# A nanobody against an EVE domain protein from Methanobacterium

The target, an EVE domain-containing protein from Methanobacterium: MVNYWLWVAKEDSMNDNDEVGSCQRWDGCDPDTEIGDYVLIYRISPHRDIKYLGEITKDCFLNTSKLPNEEYYCEFKILSNFEDELELKDMKDETELVEWYPLKNKFHKRLFSITEDYWKVLEKLIISKNQSSKDVFLN

The starting nanobody, numbered sequentially rather than by an antibody scheme: QVQLVESGGGLVQAGGSLRLSCAASGSLRSKYFMGWYRQAPGKQRELVAAIKSASRAEYADSVKGRFTLSRDNAKNTVYLQMNSLKPEDTAVYYCNVYSHDNYWGQGTQVTVSS

Computed backbone of the complex, before any changes:
Amino acid sequence: MVNYWLWVAKEDSMNDNDEVGSCQRWDGCDPDTEIGDYVLIYRISPHRDIKYLGEITKDCFLNTSKLPNEEYYCEFKILSNFEDELELKDMKDETELVEWYPLKNKFHKRLFSITEDYWKVLEKLIISKNQSSKDVFLN
Amino acid sequence: QVQLVESGGGLVQAGGSLRLSCAASGSLRSKYFMGWYRQAPGKQRELVAAIKSASRAEYADSVKGRFTLSRDNAKNTVYLQMNSLKPEDTAVYYCNVYSHDNYWGQGTQVTVSS
């Protein structure tokens, strides 16, 4: 069973190489992550959008050689870098997301799990703006 | 909520040993990390050792070879065996559970005299 995650990422959380296929590190991911899980990356202000889709390539691990506040990481591979981002405004306008917990609570946590039902709504919205992403989501 | 019950701290001479224990109860998920952090006066809290469910324990470099973390999954309990203790190991040791959120014990003092 594949899990779906949302990472609420600060401006400088990702490394500079954000091309499809590049590897990123998710600081503070959930211990329940598994290889093959999917993550959408929401960028906080000034962007306020969902920009990337990733696939977990290394589930939550402890890295003892890093700074004291950066011990728990996942790694993911970027599957899509959306040219037409799913903006906060687009999400607020979608009636199927009105009760979606992260949106209702203004993305107040660094991490959320996404139910399959809400994932499918987000998928449809993203594909409507980025038709090239359809093949990635059909996996 | 997760509750943590710590035990085992105290005063010991350099070169000695202590064993810390921490039992977790409450709303635990299927996968979570348990372990120990420590904080000496004037220093930041630092990781000592942690273990995820069935995985191998991970250790801070400063304690490798001297400390052993073990876990009893049936009891949700971890044990930290601290051998060859040094004065720089003196700190308050905090049990930690990372399970969606961080949960902390109240801390137990370990004092290593020279």

Nothing here is measured in a lab: every structure and every outcome is a computed prediction.

## The CDR1 and CDR3 loops

Round 1. Grafting R29S+F33I onto the starting design improves its predicted grip on the target. Binder R29 forms salt bridges with target D30 and D32, whereas serine only grazes that loop. The smaller I33 lets go of target P31 but still rests against C60, F61 and Y72.

The nanobody also shifts, bringing its K52 against target F61 and its R56 into a salt bridge with target D59. This closer engagement of CDR2 may repay the lost salt bridges, though neither edit can be credited alone. The pair becomes the baseline.

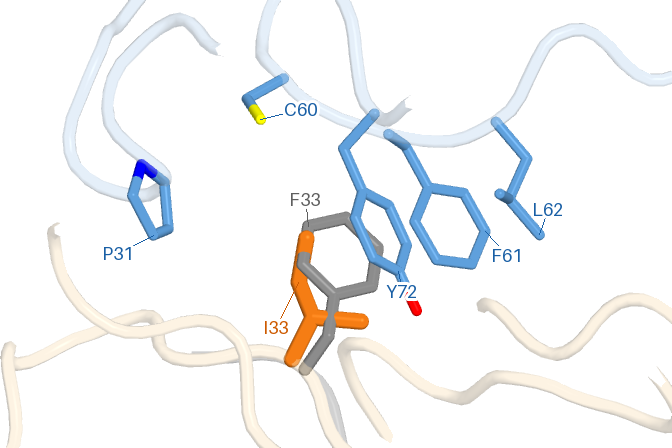
F33I beside target P31, C60, F61 and Y72, with the old side chain gray, the new one orange and target residues blue. The close-ups each come from a single predicted structure, whose polar contacts are dashed; the text counts only contacts that most of the models share.

Round 2. For S30K+H100S, the predicted binding outlook is neutral. Binder position 30 loses its side-chain hydrogen bond to target D32 but keeps the one made through its backbone. S100 bonds to target D30, as the histidine does, and adds a backbone hydrogen bond to target R110. The loss and gain may cancel, or both may matter little. The baseline stays.

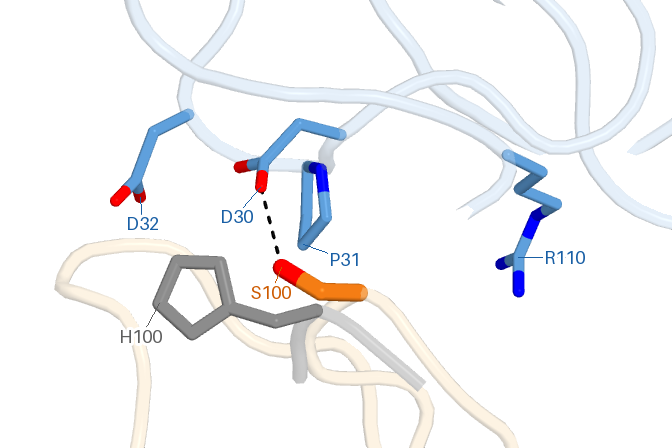
H100S with target D30, P31, D32 and R110.

Round 3. Given S29V+I33M+N102D, predicted binding drops sharply. The variant has no reliable placement on the target, so there are no new contacts to read. In the baseline, binder S29 and N102 are peripheral, while I33 lies against target C60, F61 and Y72. That makes the longer, more flexible methionine a reasonable suspect, but an unproven one. The edits are discarded.

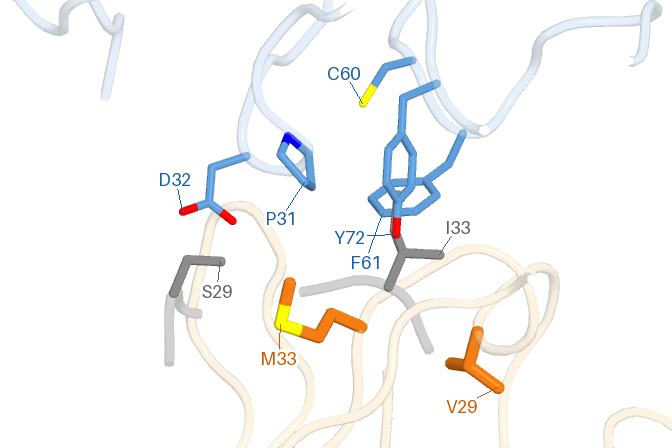
I33M and S29V with target P31, D32, C60, F61 and Y72.

## CDR2 and its neighbors

Round 4. Adding S30K+A54D+S55G to the baseline tightens its modelled grip. K30 again keeps just the backbone bond to target D32, G55 makes no lasting contact, and binder Y98 loses some packing against target G28. D54 ends up near target D59, where like charges should repel.

These contacts do not explain the gain. Glycine and aspartate often suit tight turns, so a better CDR2 shape is one possibility. All three edits enter the baseline.

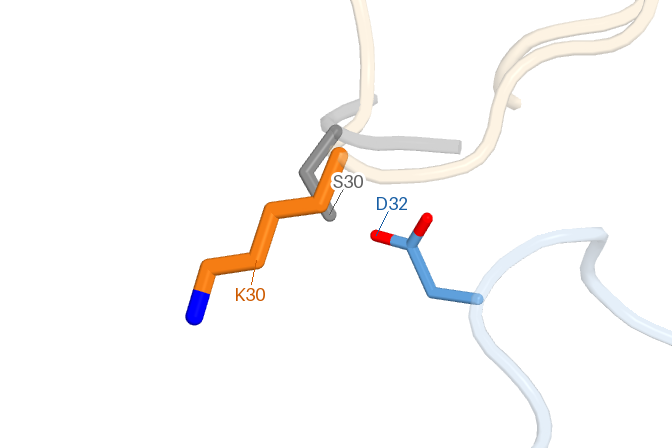
S30K next to target D32.

Round 5. R56K+Y98F has a strongly negative computed outlook, and no dependable complex emerges. In the baseline, binder Y98 lays its ring against target P31, C60 and Y72, and hydrogen-bonds to target R110 and the backbone of G28 and C29. Phenylalanine keeps the ring but lacks the hydroxyl for such bonds. Lysine keeps the charge of binder R56 but may not reproduce its fit with target D59 and F61. Either change could be costly, and neither is kept.

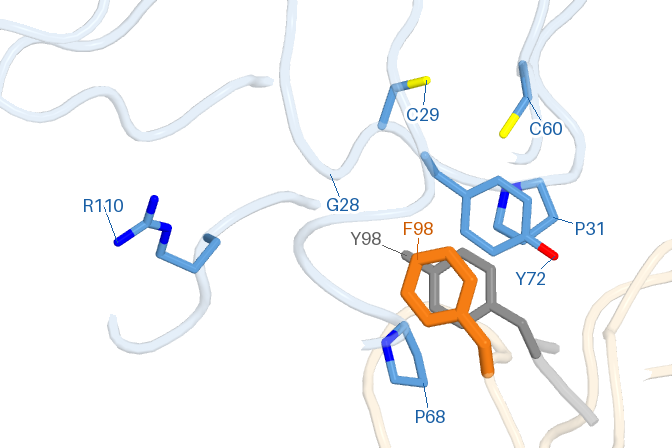
Y98F among target G28, C29, P31, C60, Y72 and R110.

Round 6. With Y32F+I33V, expected binding falls steeply. Binder position 32 only brushes target P31 with either ring. Valine, one carbon shorter than isoleucine, still reaches target Y72 but no longer C60 or F61. The nanobody shifts, and its K52 loses contacts with target P31, D59 and F61. A plausible reading is that I33 acts as a spacer whose size helps position CDR2. The baseline is unchanged.

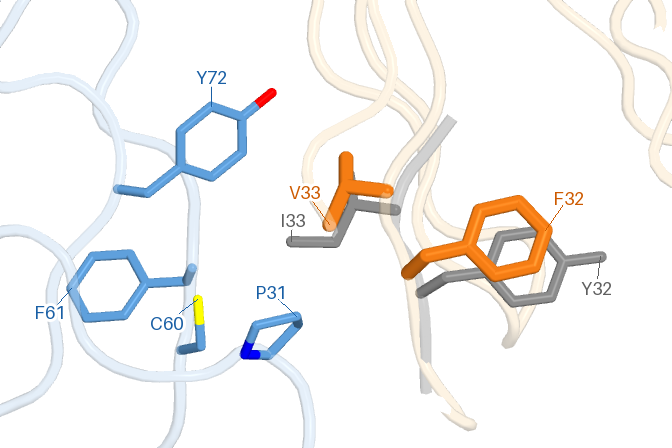
I33V and Y32F with target P31, C60, F61 and Y72.

Round 7. Grafting K30R+R56Y+E58Y onto the baseline greatly loosens its predicted grip. R30 gains a salt bridge to target E34, and Y58 trades contact with target T64 for a hydrogen bond to the backbone of L62. Y56 still leans on target F61 but cannot form a salt bridge with D59. Elsewhere, binder I33 parts from target C60 and F61, and binder K52 loses its bond to target P31. The new contacts apparently cannot make up for these losses, and the edits are dropped.

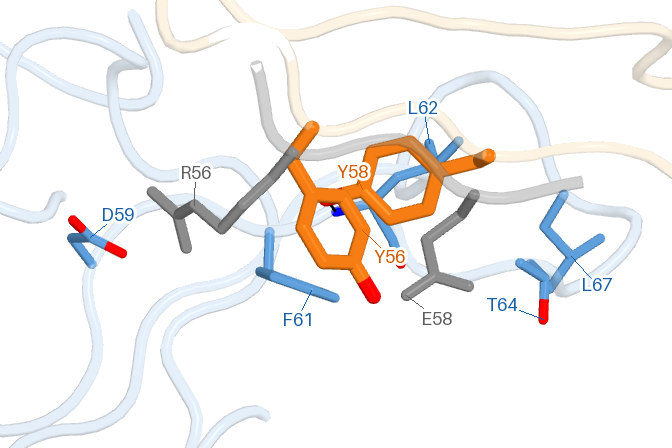
E58Y and R56Y with target D59, F61, L62 and T64.

Round 8. The modelled outlook for K31Y+E58T is negative. Y31 keeps the backbone bond to target D32 and still lies along D32 and E34, but the lysine's salt bridge to E34 is gone. The shorter T58 holds target F61 and L62 while losing T64. Less positive charge beside an acidic loop, or less reach from binder position 58, could account for the decline. Neither edit carries forward.

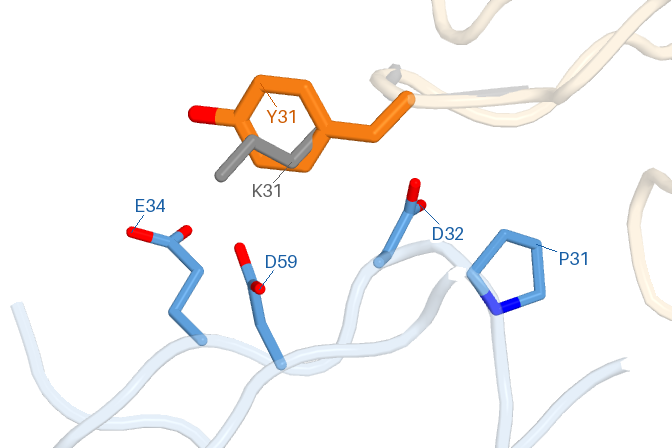
K31Y with target P31, D32, E34 and D59.

## Around target C60, F61 and Y72

Round 9. Given S29Y+I33V+N96H, computed binding drops sharply, leaving no trustworthy bound structure. In the baseline, binder S29 skims target P31 and D32, and binder N96 skims target Y72, so rings at these positions may be crowded. V33 may also fall short of target C60 and F61, as in round 6, though it is again not tested alone. The baseline stands.

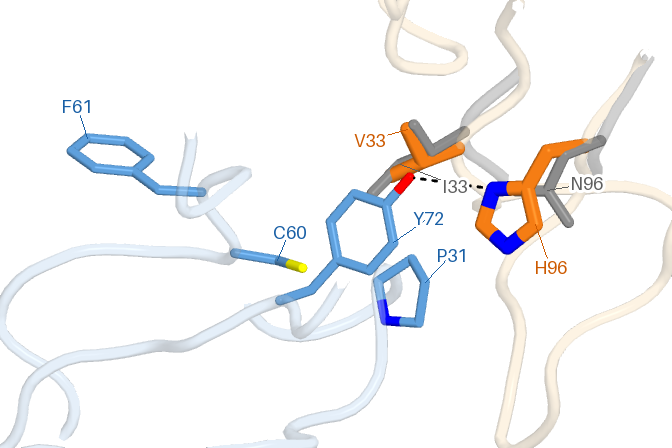
I33V and N96H with target P31, C60, F61 and Y72.

Round 10. Putting K52R+Y98W on the baseline greatly weakens its expected grip, and its placement becomes uncertain. Baseline K52 hydrogen-bonds to the target backbone at P31 and C60, pairs with target D59 and rests on F61. Arginine keeps the charge but spreads it over a broad, flat group with different bonding geometry. Tryptophan enlarges the ring at binder position 98 and removes the hydroxyl. Either could spoil a close fit, and both are set aside.

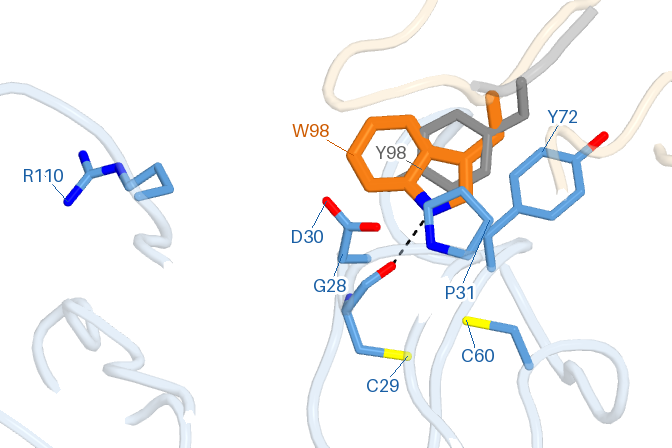
Y98W with target G28, C29, D30, P31, Y72 and R110.

Round 11. For K52S+Y98W, the predicted outlook is strongly negative, again without a credible complex. Serine has neither the reach nor the charge that binder K52 offers target D59. Because this round shares Y98W with the previous one, the tryptophan alone could explain both results. The baseline is retained.

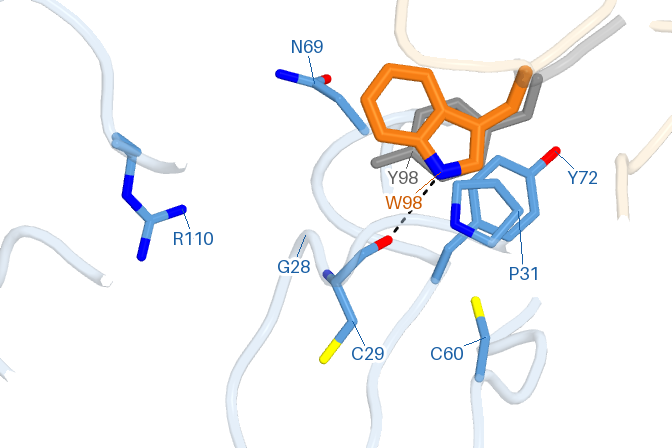
Y98W with target G28, C29, C60, N69, Y72 and R110.

Round 12. With K30S+K52S, modelled binding falls steeply, and no reliable docking is found. This time binder Y98 is untouched. K30S merely restores a serine that bonds to target D32 in an earlier baseline, so suspicion falls mainly on K52S. The lysine probably matters because it ties target P31 and the stretch from D59 to F61 to the same side chain. Both lysines stay.

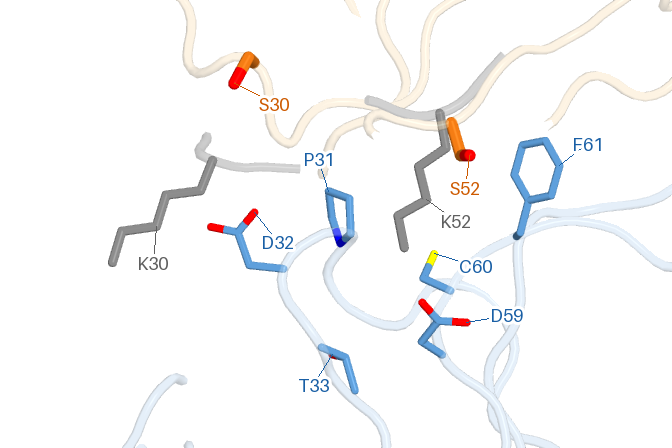
K52S and K30S, overlaid on the baseline's pose, with target P31, D32, D59, C60 and F61.

Round 13. Grafting S29F+A50L+A57D onto the baseline severely loosens its computed grip, leaving the bound arrangement unresolved. Binder A50 already touches target Y72, so leucine may not have room. A57D introduces a charge near target F61, and S29F adds bulk beside target P31 and D32. These possible costs cannot be separated, and none of the edits is kept.

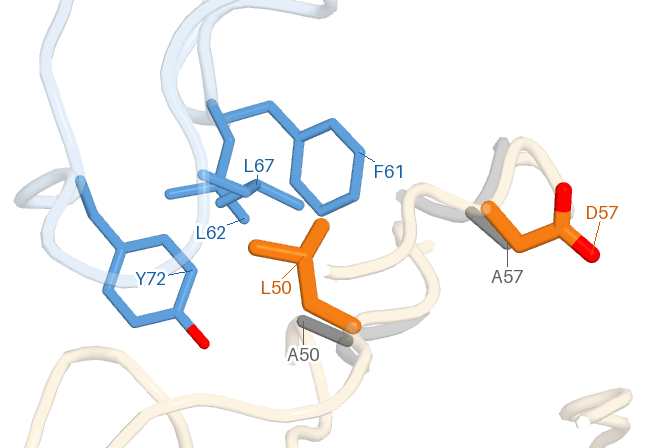
A50L and A57D, overlaid on the baseline's pose, with target F61, L62, L67 and Y72.

## Along the target loop from G28 to E34

Round 14. K31N+R56Y has a strongly negative predicted outlook. N31 keeps the backbone bond to target D32 but loses the lysine's packing and its salt bridge to E34. Y56 again touches target F61 without pairing with D59, and binder K52 loses its bonds to the target backbone. Each edit removes a positive charge facing an acidic surface, which plausibly contributes. The baseline does not change.

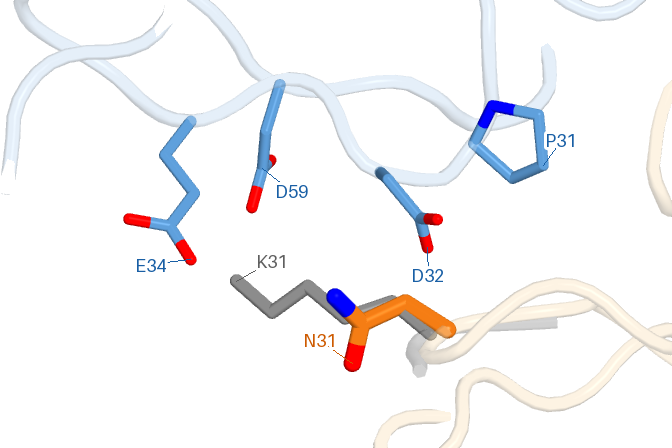
K31N with target P31, D32, E34 and D59.

Round 15. Given K30R+S99Q+H100S, expected binding drops sharply. R30 exchanges its backbone bond to target D32 for a salt bridge, Q99 remains marginal at target P31, and S100 behaves as in round 2. Meanwhile binder K31 loses its own backbone bond to target D32, and binder I33 leaves target C60 and F61.

Both variants containing K30R show this loss at I33, hinting that the arginine pulls CDR1 out of position, although other edits accompany it each time. The set is discarded.

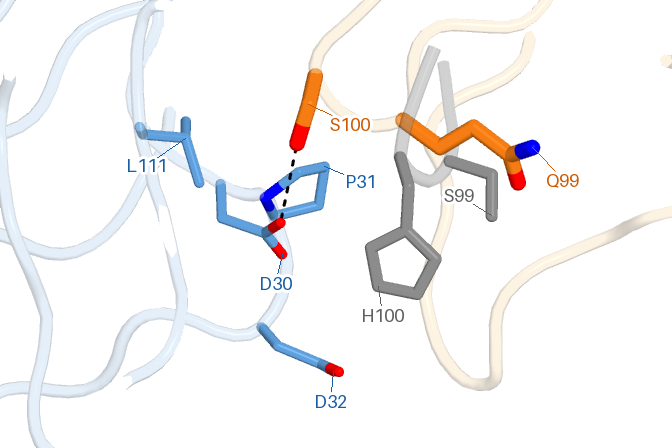
H100S and S99Q with target D30, P31, D32 and L111.

Round 16. Adding K31R+H100S to the baseline improves its predicted grip. R31 keeps the backbone bond to target D32 and lies along D32 and E34 without the lysine's salt bridge, so that bridge appears dispensable. S100 gives up the bond to target D30 and makes a backbone bond to target R110.

Farther away, binder framework residue L47 gains packing and a backbone bond with target E70, and binder E58 bonds to the backbone of target T64. The benefit may therefore come from better seating across the interface. The two edits join the baseline and share the credit.

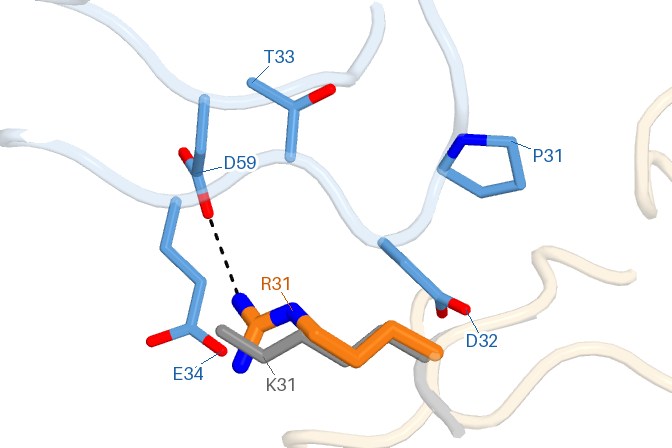
K31R with target P31, D32, T33, E34 and D59.

Round 17. For R31K+S53T, the computed outlook is strongly negative. K31 recovers the salt bridge to target E34, and binder Y37 gains a hydrogen bond to target Y72, but the recently acquired contacts with target E70 and the T64 backbone disappear. Binder position 53 has no stable contact as either serine or threonine, so any effect there is probably indirect. Since lysine serves in earlier baselines, the contacts only partly explain so large a fall. The baseline keeps R31 and S53.

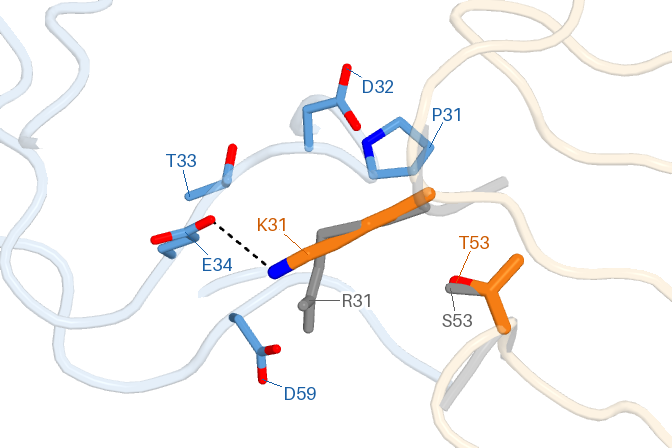
R31K and S53T with target P31, D32, T33, E34 and D59.

Round 18. With A57Y+Y98L, predicted binding falls steeply, and no convincing complex forms. Leucine offers neither the ring that binder Y98 sets against target P31, C60 and Y72 nor its hydrogen-bonding hydroxyl. A57Y may also crowd target F61. Every replacement of Y98 accompanies a large loss, though always alongside another edit. These edits are dropped too.

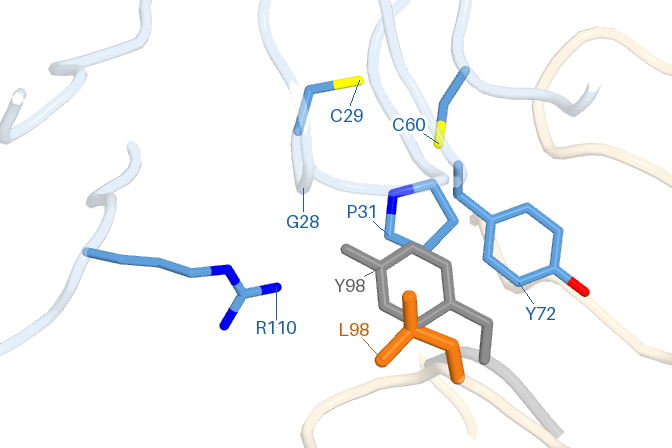
Y98L, overlaid on the baseline's pose, with target G28, C29, P31, C60, Y72 and R110.

## The whole interface

The best design is the baseline from round 16. It carries R29S+S30K+K31R+F33I+A54D+S55G+H100S and is predicted to bind far better than the starting nanobody.

Its sequence: QVQLVESGGGLVQAGGSLRLSCAASGSLSKRYIMGWYRQAPGKQRELVAAIKSDGRAEYADSVKGRFTLSRDNAKNTVYLQMNSLKPEDTAVYYCNVYSSDNYWGQGTQVTVSS

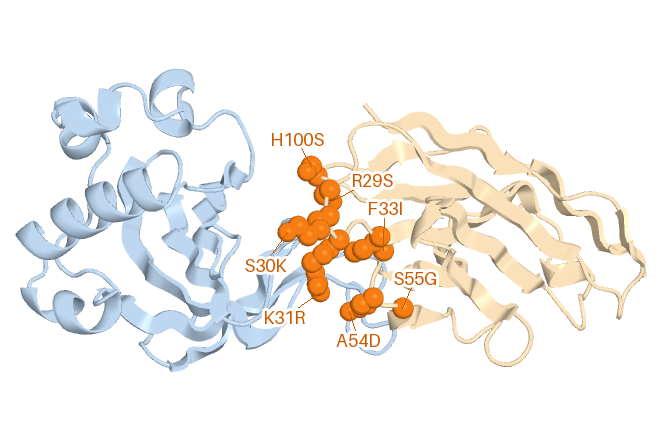
The final complex, with the target pale blue, the binder pale orange and side chains that differ from the start as orange spheres.

The predictions favor an interface centered on binder I33, K52 and Y98, an inference drawn from edits that always come in groups. Position 33 suits a medium-sized, branched hydrophobic side chain that spans target C60, F61 and Y72. Position 52 suits a lysine that reaches both the target backbone and D59. Position 98 suits a tyrosine, with its ring against target P31, C60 and Y72 and its hydroxyl available to the backbone of G28 and C29.

Around this center, the favored binder has R31 along target D32 and E34, R56 paired with target D59, and E58 reaching target T64. It keeps a small A50 against target Y72, and uses the backbone of its K30, L47 and S100 to bond with target D32, E70 and R110, respectively.

The predictions argue against even conservative swaps at the central positions, against extra bulk at binder positions 29, 50 and 57, and against removing positive charge at 31 or 56. They also give little reason to pursue a new salt bridge at the edge when it costs packing and backbone hydrogen bonds at the center.